Q: The target is a probable addiction module antidote protein from the Telluria group.

Target sequence: MALKLSKWDSVEHLQTQQDIALYFDACLEEAGDDVAFITKALGNIARVHGMTELANDIGLGRESLYKALSAEGNPSFATILKVTRALGLQLHVSVAA

Starting minibinder: QSEANRTKLQRWFAMLLERQGIDASSESLRLMAKAERLGLEFYIDNRGGFWAADEESERLLAQ

Predicted complex (target, then binder):
Amino acid sequence: MALKLSKWDSVEHLQTQQDIALYFDACLEEAGDDVAFITKALGNIARVHGMTELANDIGLGRESLYKALSAEGNPSFATILKVTRALGLQLHVSVAA
Amino acid sequence: QSEANRTKLQRWFAMLLERQGIDASSESLRLMAKAERLGLEFYIDNRGGFWAADEESERLLAQ
């Protein structure tokens, strides 16, 4: 077989909850006003770090959680809070620059 | 400016794959977020090569 490509997913290499938090902060800094971008970013993190357990903890089916955290999803704020808490994250606010 | 950022990002990811991991420094994570924002997808080939493609063109961008 000639050349074969396998997708390399950088979020799979985030090793600690601190890495996850710093990455999510970087996404918010990059385009925090872009709902589709932020939703997808959180979904990518959730998918790699525990989608099945997250879905169980928040009372959603795994398929439903995948859809909610896609770029086309419109998750409730309650869903966002549950997902971030299950990932070990704590939300804080600061004054925008 | 964004084109220069894309070239630097491609080189950074090539160096990262050479080390086979993500360094969790602020700069690395910001570049990772920017790559996601630009719609860049990364691939490793069966010979250890690193490739980048954007969503629109699906063009492979070797280091």
């Amino acid at each position: 077989m000639a050349l074969k490509l396998s997708k390399w997913d950088s979020v799979e290499h985030l090793q600690t909850q601190q890495d996850i938090a710093l990455y999510f902060d970087a996404c918010l800094e990059e385009a925090g006003d872009d709902v589709a971008f932020i939703t997808k970013a959180l979904g990518n993190i959730a998918r790699v770090h525990g989608m099945t357990e997250l879905a169980n903890d928040i009372g959603l089916g795994r398929e439903s959680l995948y859809k909610a955290l896609s770029a086309e999803g419109n998750p409730s704020f309650a869903t966002i809070l549950k997902v971030t808490r299950a990932l070990g994250l704590q939300l804080h606010v600061s004054v925008a620059a | 400016q964004s084109e220069a950022n894309r070239t630097k990002l491609q080189r950074w990811f090539a160096m990262l794959l050479e080390r086979q991991g993500i360094d969790a420094s602020s700069e690395s994570l910001r570049l990772m977020a920017k790559a996601e924002r630009l719609g860049l997808e990364f691939y490793i080939d069966n010979r250890g090569g690193f490739w980048a493609a954007d969503e629109e063109s699906e063009r492979l961008l070797a280091q």

A: All structures and binding effects discussed here are computed predictions, not experimental measurements.

Q: Before I order R47N, does it hurt binding?

A: No, it is predicted to help greatly. Neither arginine nor asparagine at this binder loop position keeps steady contact with the target, but the pose shifts. Binder Lys8 gains a salt bridge to target Asp25 and rests against Ala26. Meanwhile, binder Ile22, Leu29 and Arg30 lose their contacts with target His13, Leu22 and Glu29, respectively. The benefit may come from the new pose, as no contact at position 47 explains it. This mutant becomes the baseline.

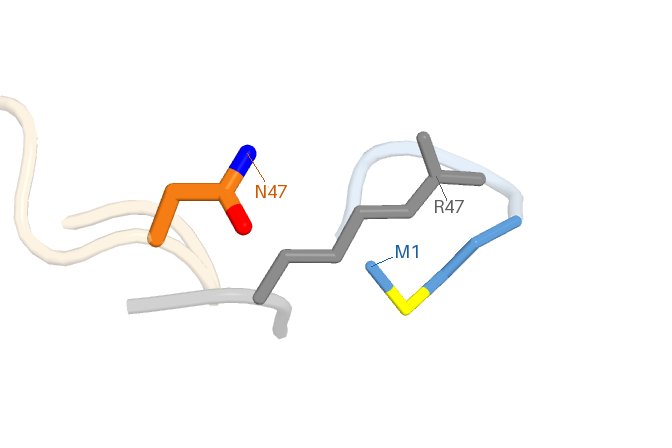
R47N with target Met1, the old binder laid onto the new pose, showing the old side chain in gray, the new in orange and the target in blue. Only one of the repeated predictions is pictured each time, with dashes for its possible hydrogen bonds; the text goes by what most predictions agree on, which may be fewer bonds.

Q: Should R37Q be considered a gain-of-binding mutant?

A: Yes, the predicted gain is large. In the binder's second helix, Arg37 lies against target Glu30, Ala31 and Phe37 and forms a salt bridge with Asp34. Glutamine keeps the Phe37 contact and hydrogen-bonds to Asp34. Binder Thr7 now reaches target Glu30, and binder Trp12 meets target His13, although binder Leu16 and Gln20 let go of target Ser10 and Trp8, respectively. A shorter, neutral side chain may let the helices settle better. The change joins the baseline.

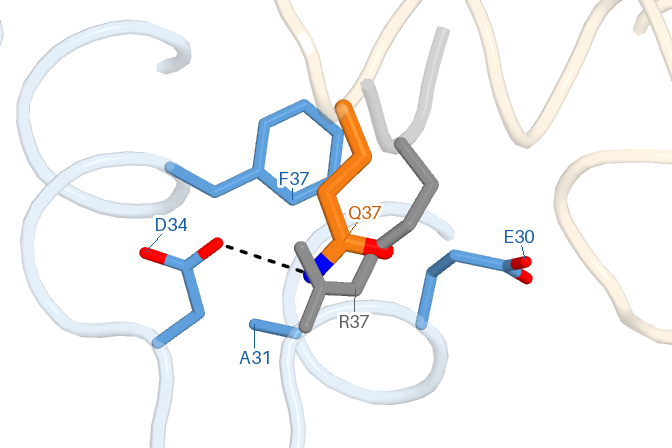
R37Q with target Glu30, Ala31, Asp34 and Phe37.

Q: Say whether R19Y raises binding.

A: It doesn't; predicted binding is flat. Arg19, in the binder's first helix, forms a salt bridge with target Asp19, whereas tyrosine finds no lasting partner. Binder Trp12 also loses its hydrogen bond to the Asp19 backbone. These links appear dispensable, and the baseline stays.

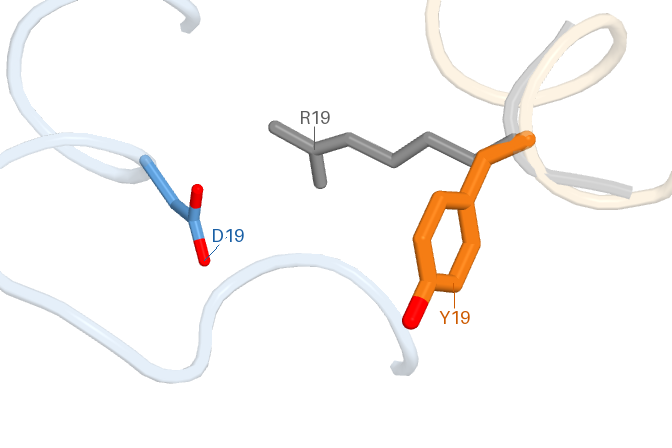
R19Y with target Asp19.

Q: Classify N46Q as affinity-enhancing, affinity-reducing or neutral.

A: Neutral, as modelled. In this binder loop, both amides hydrogen-bond to the backbone of target Ala2 and Lys4, touch Leu3 and Lys4, and preserve the main-chain pairing with Lys4. The extra length seems to add nothing, so Asn46 remains.

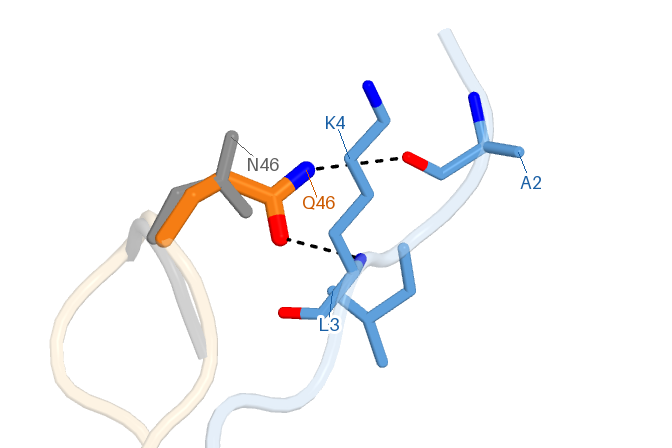
N46Q with target Ala2, Leu3 and Lys4.

Q: How would you characterise the impact of R19L on the bound state?

A: Its predicted stability is essentially unaltered. Leucine also gives up the salt bridge to target Asp19 without replacing it, and binder Trp12 loses contact with target Leu22 and the Asp19 backbone. This again suggests that the bridge contributes little, as is common for charge pairs exposed to water. The baseline keeps Arg19.

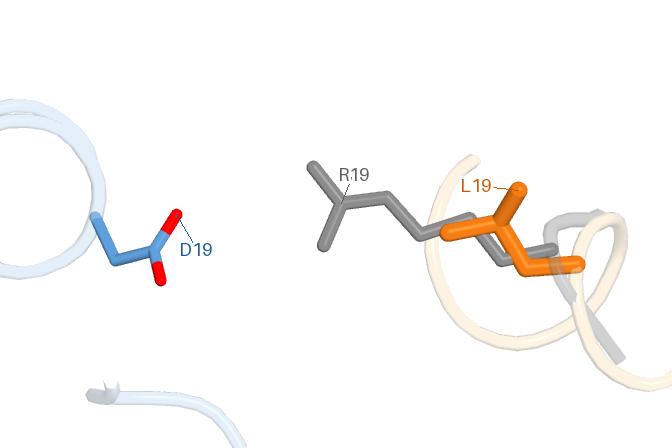
R19L with target Asp19.

Q: Will I44K let the binder engage the target more strongly?

A: No, it is expected to bind far less strongly. Position 44, in the binder's first strand, keeps its backbone hydrogen bond to target Ser6, and lysine now touches target Trp8. Binder Phe13 and Leu16 lose that ring, and binder Trp12 loses target His13. New contacts, including a hydrogen bond from binder Gln20 to Trp8, do not compensate. The charge probably disturbs the nonpolar cluster around Trp8, and Ile44 stays.

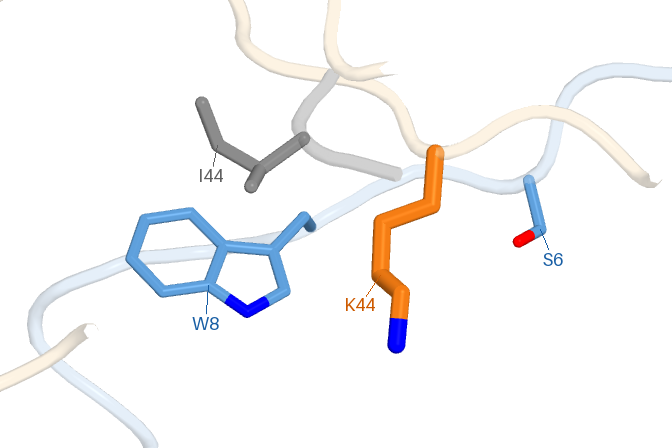
I44K with target Ser6 and Trp8, the old binder laid onto the new pose.

Q: Before L9H goes on the order sheet, does it hurt binding?

A: Yes, predicted binding suffers. Leu9, in the binder's first helix, sits against target Ala26, Glu30 and Phe37. Histidine adds a hydrogen bond to Glu30 but loses Phe37. Hydrogen bonds from binder Glu36 to target Tyr23 and from binder Gln37 to target Asp34 also disappear. A polar ring seems a poor substitute for leucine on this largely nonpolar patch, so the change is dropped.

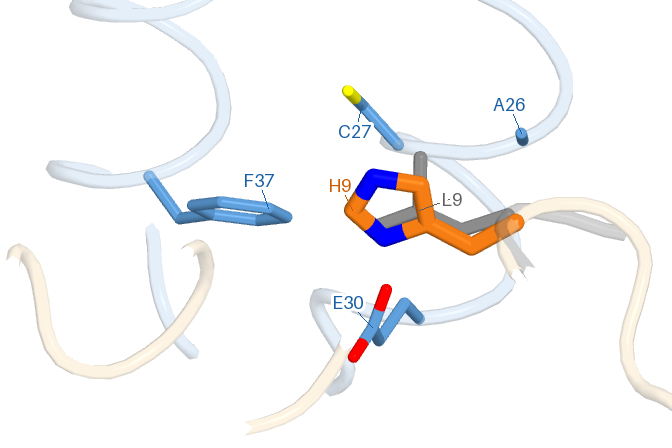
L9H with target Ala26, Cys27, Glu30 and Phe37.

Q: Does T7S count as a gain-of-binding mutant?

A: No, the computed effect is neutral. Serine in this binder loop keeps threonine's hydrogen bond to target Glu30 but loses the packing against it. The missing methyl group apparently matters little. The baseline retains Thr7.

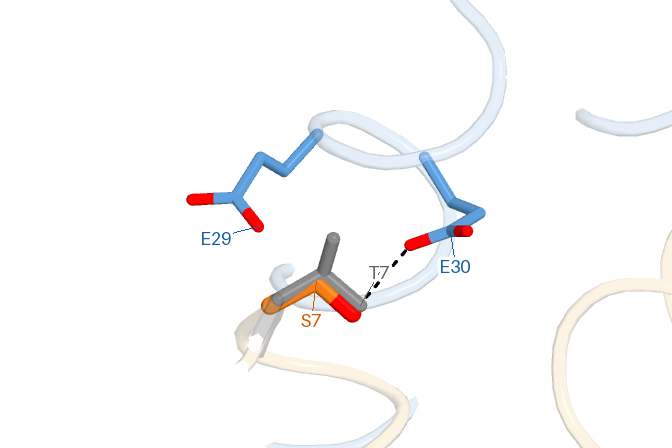
T7S with target Glu29 and Glu30.

Q: Tell me whether I44Y raises binding.

A: It doesn't; the prediction is about level. The binder strand still pairs with target Ser6, and tyrosine adds packing against Ser6 and Trp8. In exchange, binder Met32 loses target Trp8, and binder Trp12 loses target Leu14 and Asp19. Since a large aromatic is tolerated, lysine's problem is more likely charge than size. Ile44 remains.

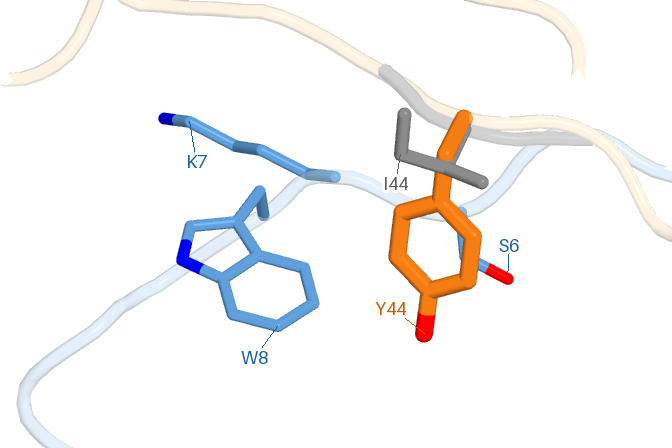
I44Y with target Ser6, Lys7 and Trp8.

Q: Is F13Y affinity-enhancing, affinity-reducing or neutral?

A: Neutral, by prediction. Either ring, projecting from the binder's first helix, rests on target Trp8. The added hydroxyl gains no steady target partner, and the baseline is unchanged.

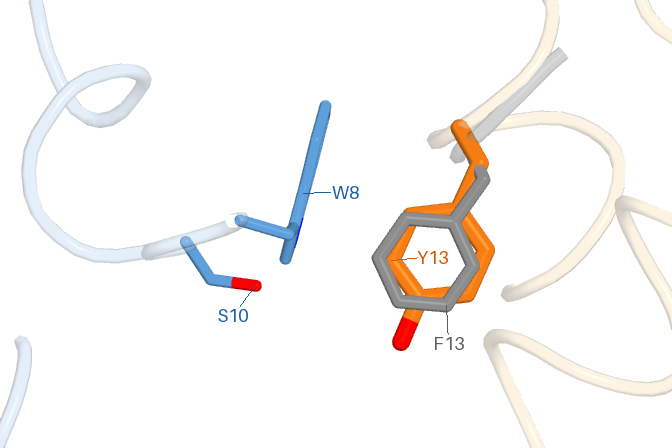
F13Y with target Trp8 and Ser10.

Q: What is the impact of L9D on the bound state?

A: It is predicted to be severely destabilised. Binder Leu9 contacts target Ala26, Glu30 and Phe37, but the mutant cannot be placed reliably, so its contacts are unknown. Plausibly, aspartate both removes nonpolar packing and brings a negative charge close to Glu30. Leu9 stays.

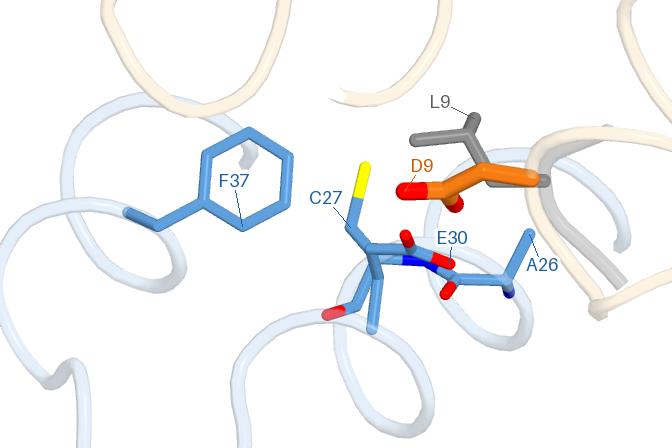
L9D laid onto the earlier design's pose, with target Ala26, Cys27, Glu30 and Phe37.

Q: Will L16A make the binder hold the target more strongly?

A: Yes, more strongly in the prediction. Alanine, in the binder's first helix, touches target Trp8 and His13 as leucine does, and binder Leu9 gains contact with target Tyr23. The smaller side chain may let the helix sit more snugly. This mutant is the new baseline.

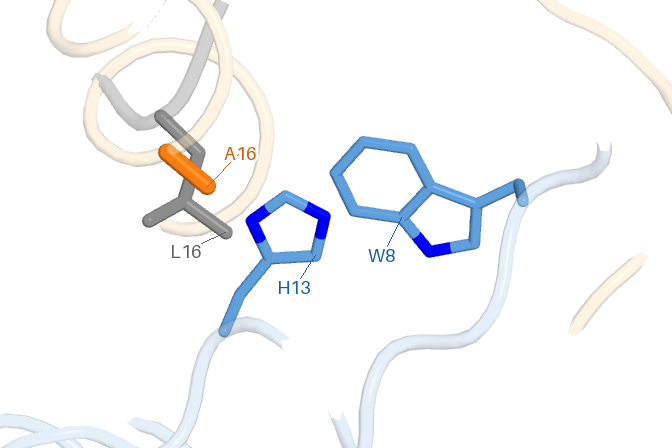
L16A with target Trp8 and His13.

Q: Before I add E36S to the order, does it hurt binding?

A: No, it is predicted to be essentially neutral. Glu36, in the binder's second helix, hydrogen-bonds to target Ser10 and Tyr23 and lies against Phe37, while serine only grazes Phe37. Those bonds may barely repay the cost of taking a carboxylate out of water. The baseline keeps Glu36.

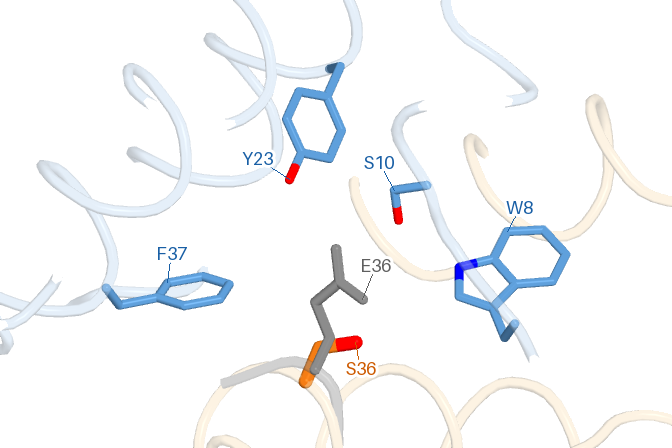
E36S with target Trp8, Ser10, Tyr23 and Phe37.

Q: Should I regard Q37L as a gain-of-binding mutant?

A: No, modelled binding is about the same. Binder Gln37 hydrogen-bonds to target Asp34 and the Ala31 backbone. Leucine trades those bonds for packing on Ala31 and keeps the contact with target Phe37. This suggests that glutamine's advantage over arginine lies in size or neutrality more than hydrogen bonding. Gln37 stays.

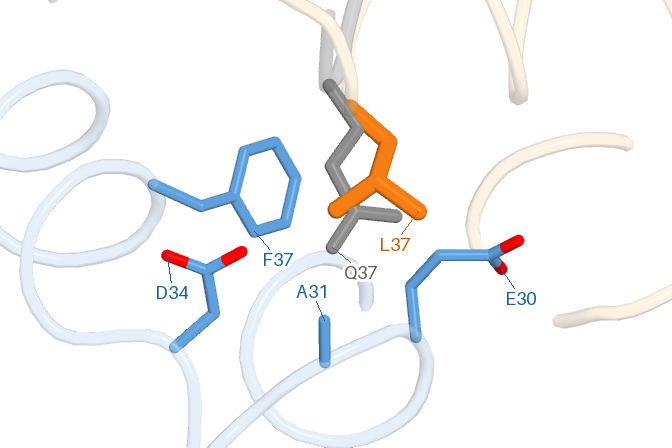
Q37L with target Glu30, Ala31, Asp34 and Phe37.

Q: Say whether K8D raises binding.

A: It doesn't; computed binding is flat. In the binder's first helix, aspartate loses lysine's salt bridge to target Asp25 and puts a like charge near Glu29. Packing against Ala26 and Glu29 survives, as does the backbone hydrogen bond to Glu29, which may be why the reversal is tolerated. Lys8 is retained.

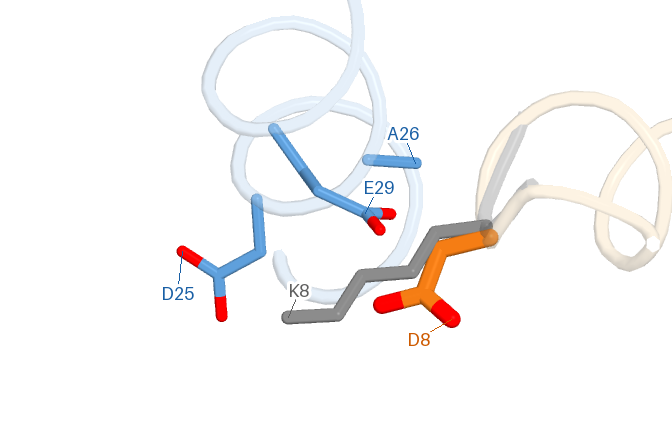
K8D with target Asp25, Ala26 and Glu29.

Q: Would you class M32R as affinity-enhancing, affinity-reducing or neutral?

A: Affinity-reducing, as predicted. Met32, in the binder's second helix, nestles against target Trp8, which arginine hardly contacts. Binder Ile44 picks up Trp8, but binder Leu9 loses target Tyr23. As with I44K, a charge seems unwelcome beside this ring, so Met32 stays.

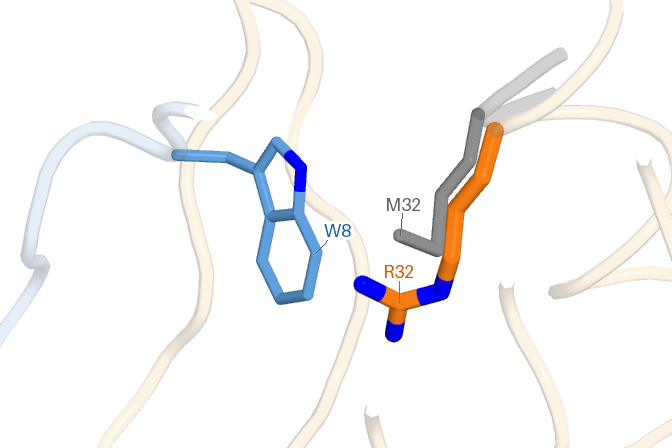
M32R with target Trp8.

Q: How does Y43E affect the bound state?

A: Its computed stability is about the same. Glutamate, in the binder's first strand, lies along target Leu5, Ser6 and Lys7 just as tyrosine does, and binder Asp45 gains contact with Leu5. An aromatic ring seems unnecessary here, but the baseline stands.

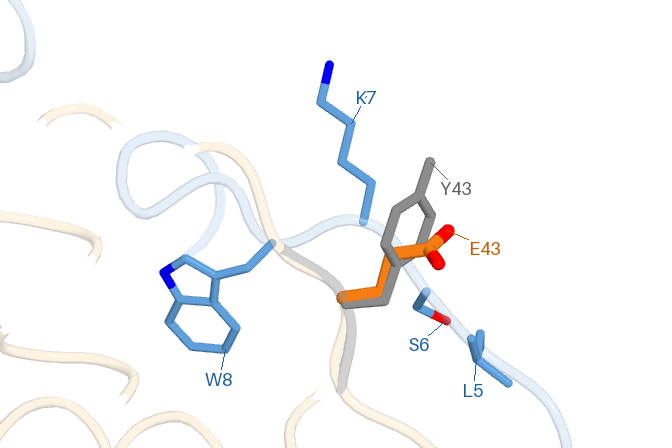
Y43E with target Leu5, Ser6, Lys7 and Trp8.

Q: Which design comes out best overall?

A: The one carrying R47N, R37Q and L16A. It is predicted to bind far better than the start, with a confidently modelled interface.

Final sequence: QSEANRTKLQRWFAMALERQGIDASSESLRLMAKAEQLGLEFYIDNNGGFWAADEESERLLAQ

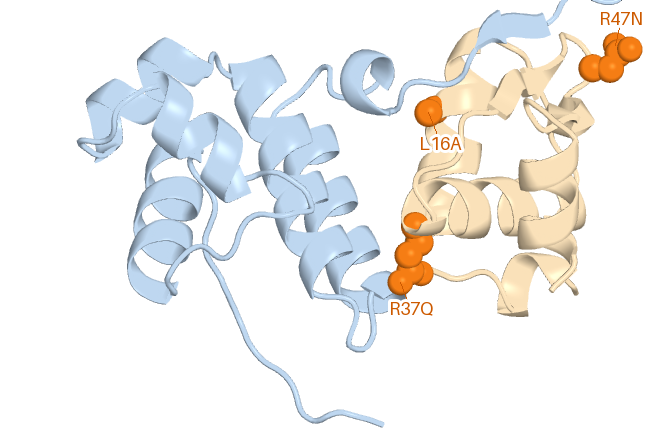
The final complex, with the target pale blue, the binder pale orange and side chains that differ from the start as orange spheres.

Q: What does this target want from a binder?

A: The predictions favor uncharged, largely nonpolar surroundings for target Trp8, supplied by binder Phe13, Ala16, Leu17, Met32 and Phe42, with alanine preferred to leucine at 16. They also favor a hydrophobic side chain at binder position 9, where leucine meets target Tyr23, Ala26 and Phe37. Binder Trp12 spans target His13, Leu14, Leu22 and Tyr23, while the backbones of binder Phe42, Ile44 and Asn46 pair with target Trp8, Ser6 and Lys4. Both features look central, though no mutant isolates their contribution.

On the binder, glutamine or leucine is favored over arginine at 37, and asparagine over arginine at 47, apparently through an indirect effect. Positions 7, 8, 19, 36, 43 and 46 tolerate the changes tried, even where salt bridges or hydrogen bonds vanish. The predictions argue against polar or charged residues at binder position 9, and against positive charges at 32 or 44, beside the target's Trp8.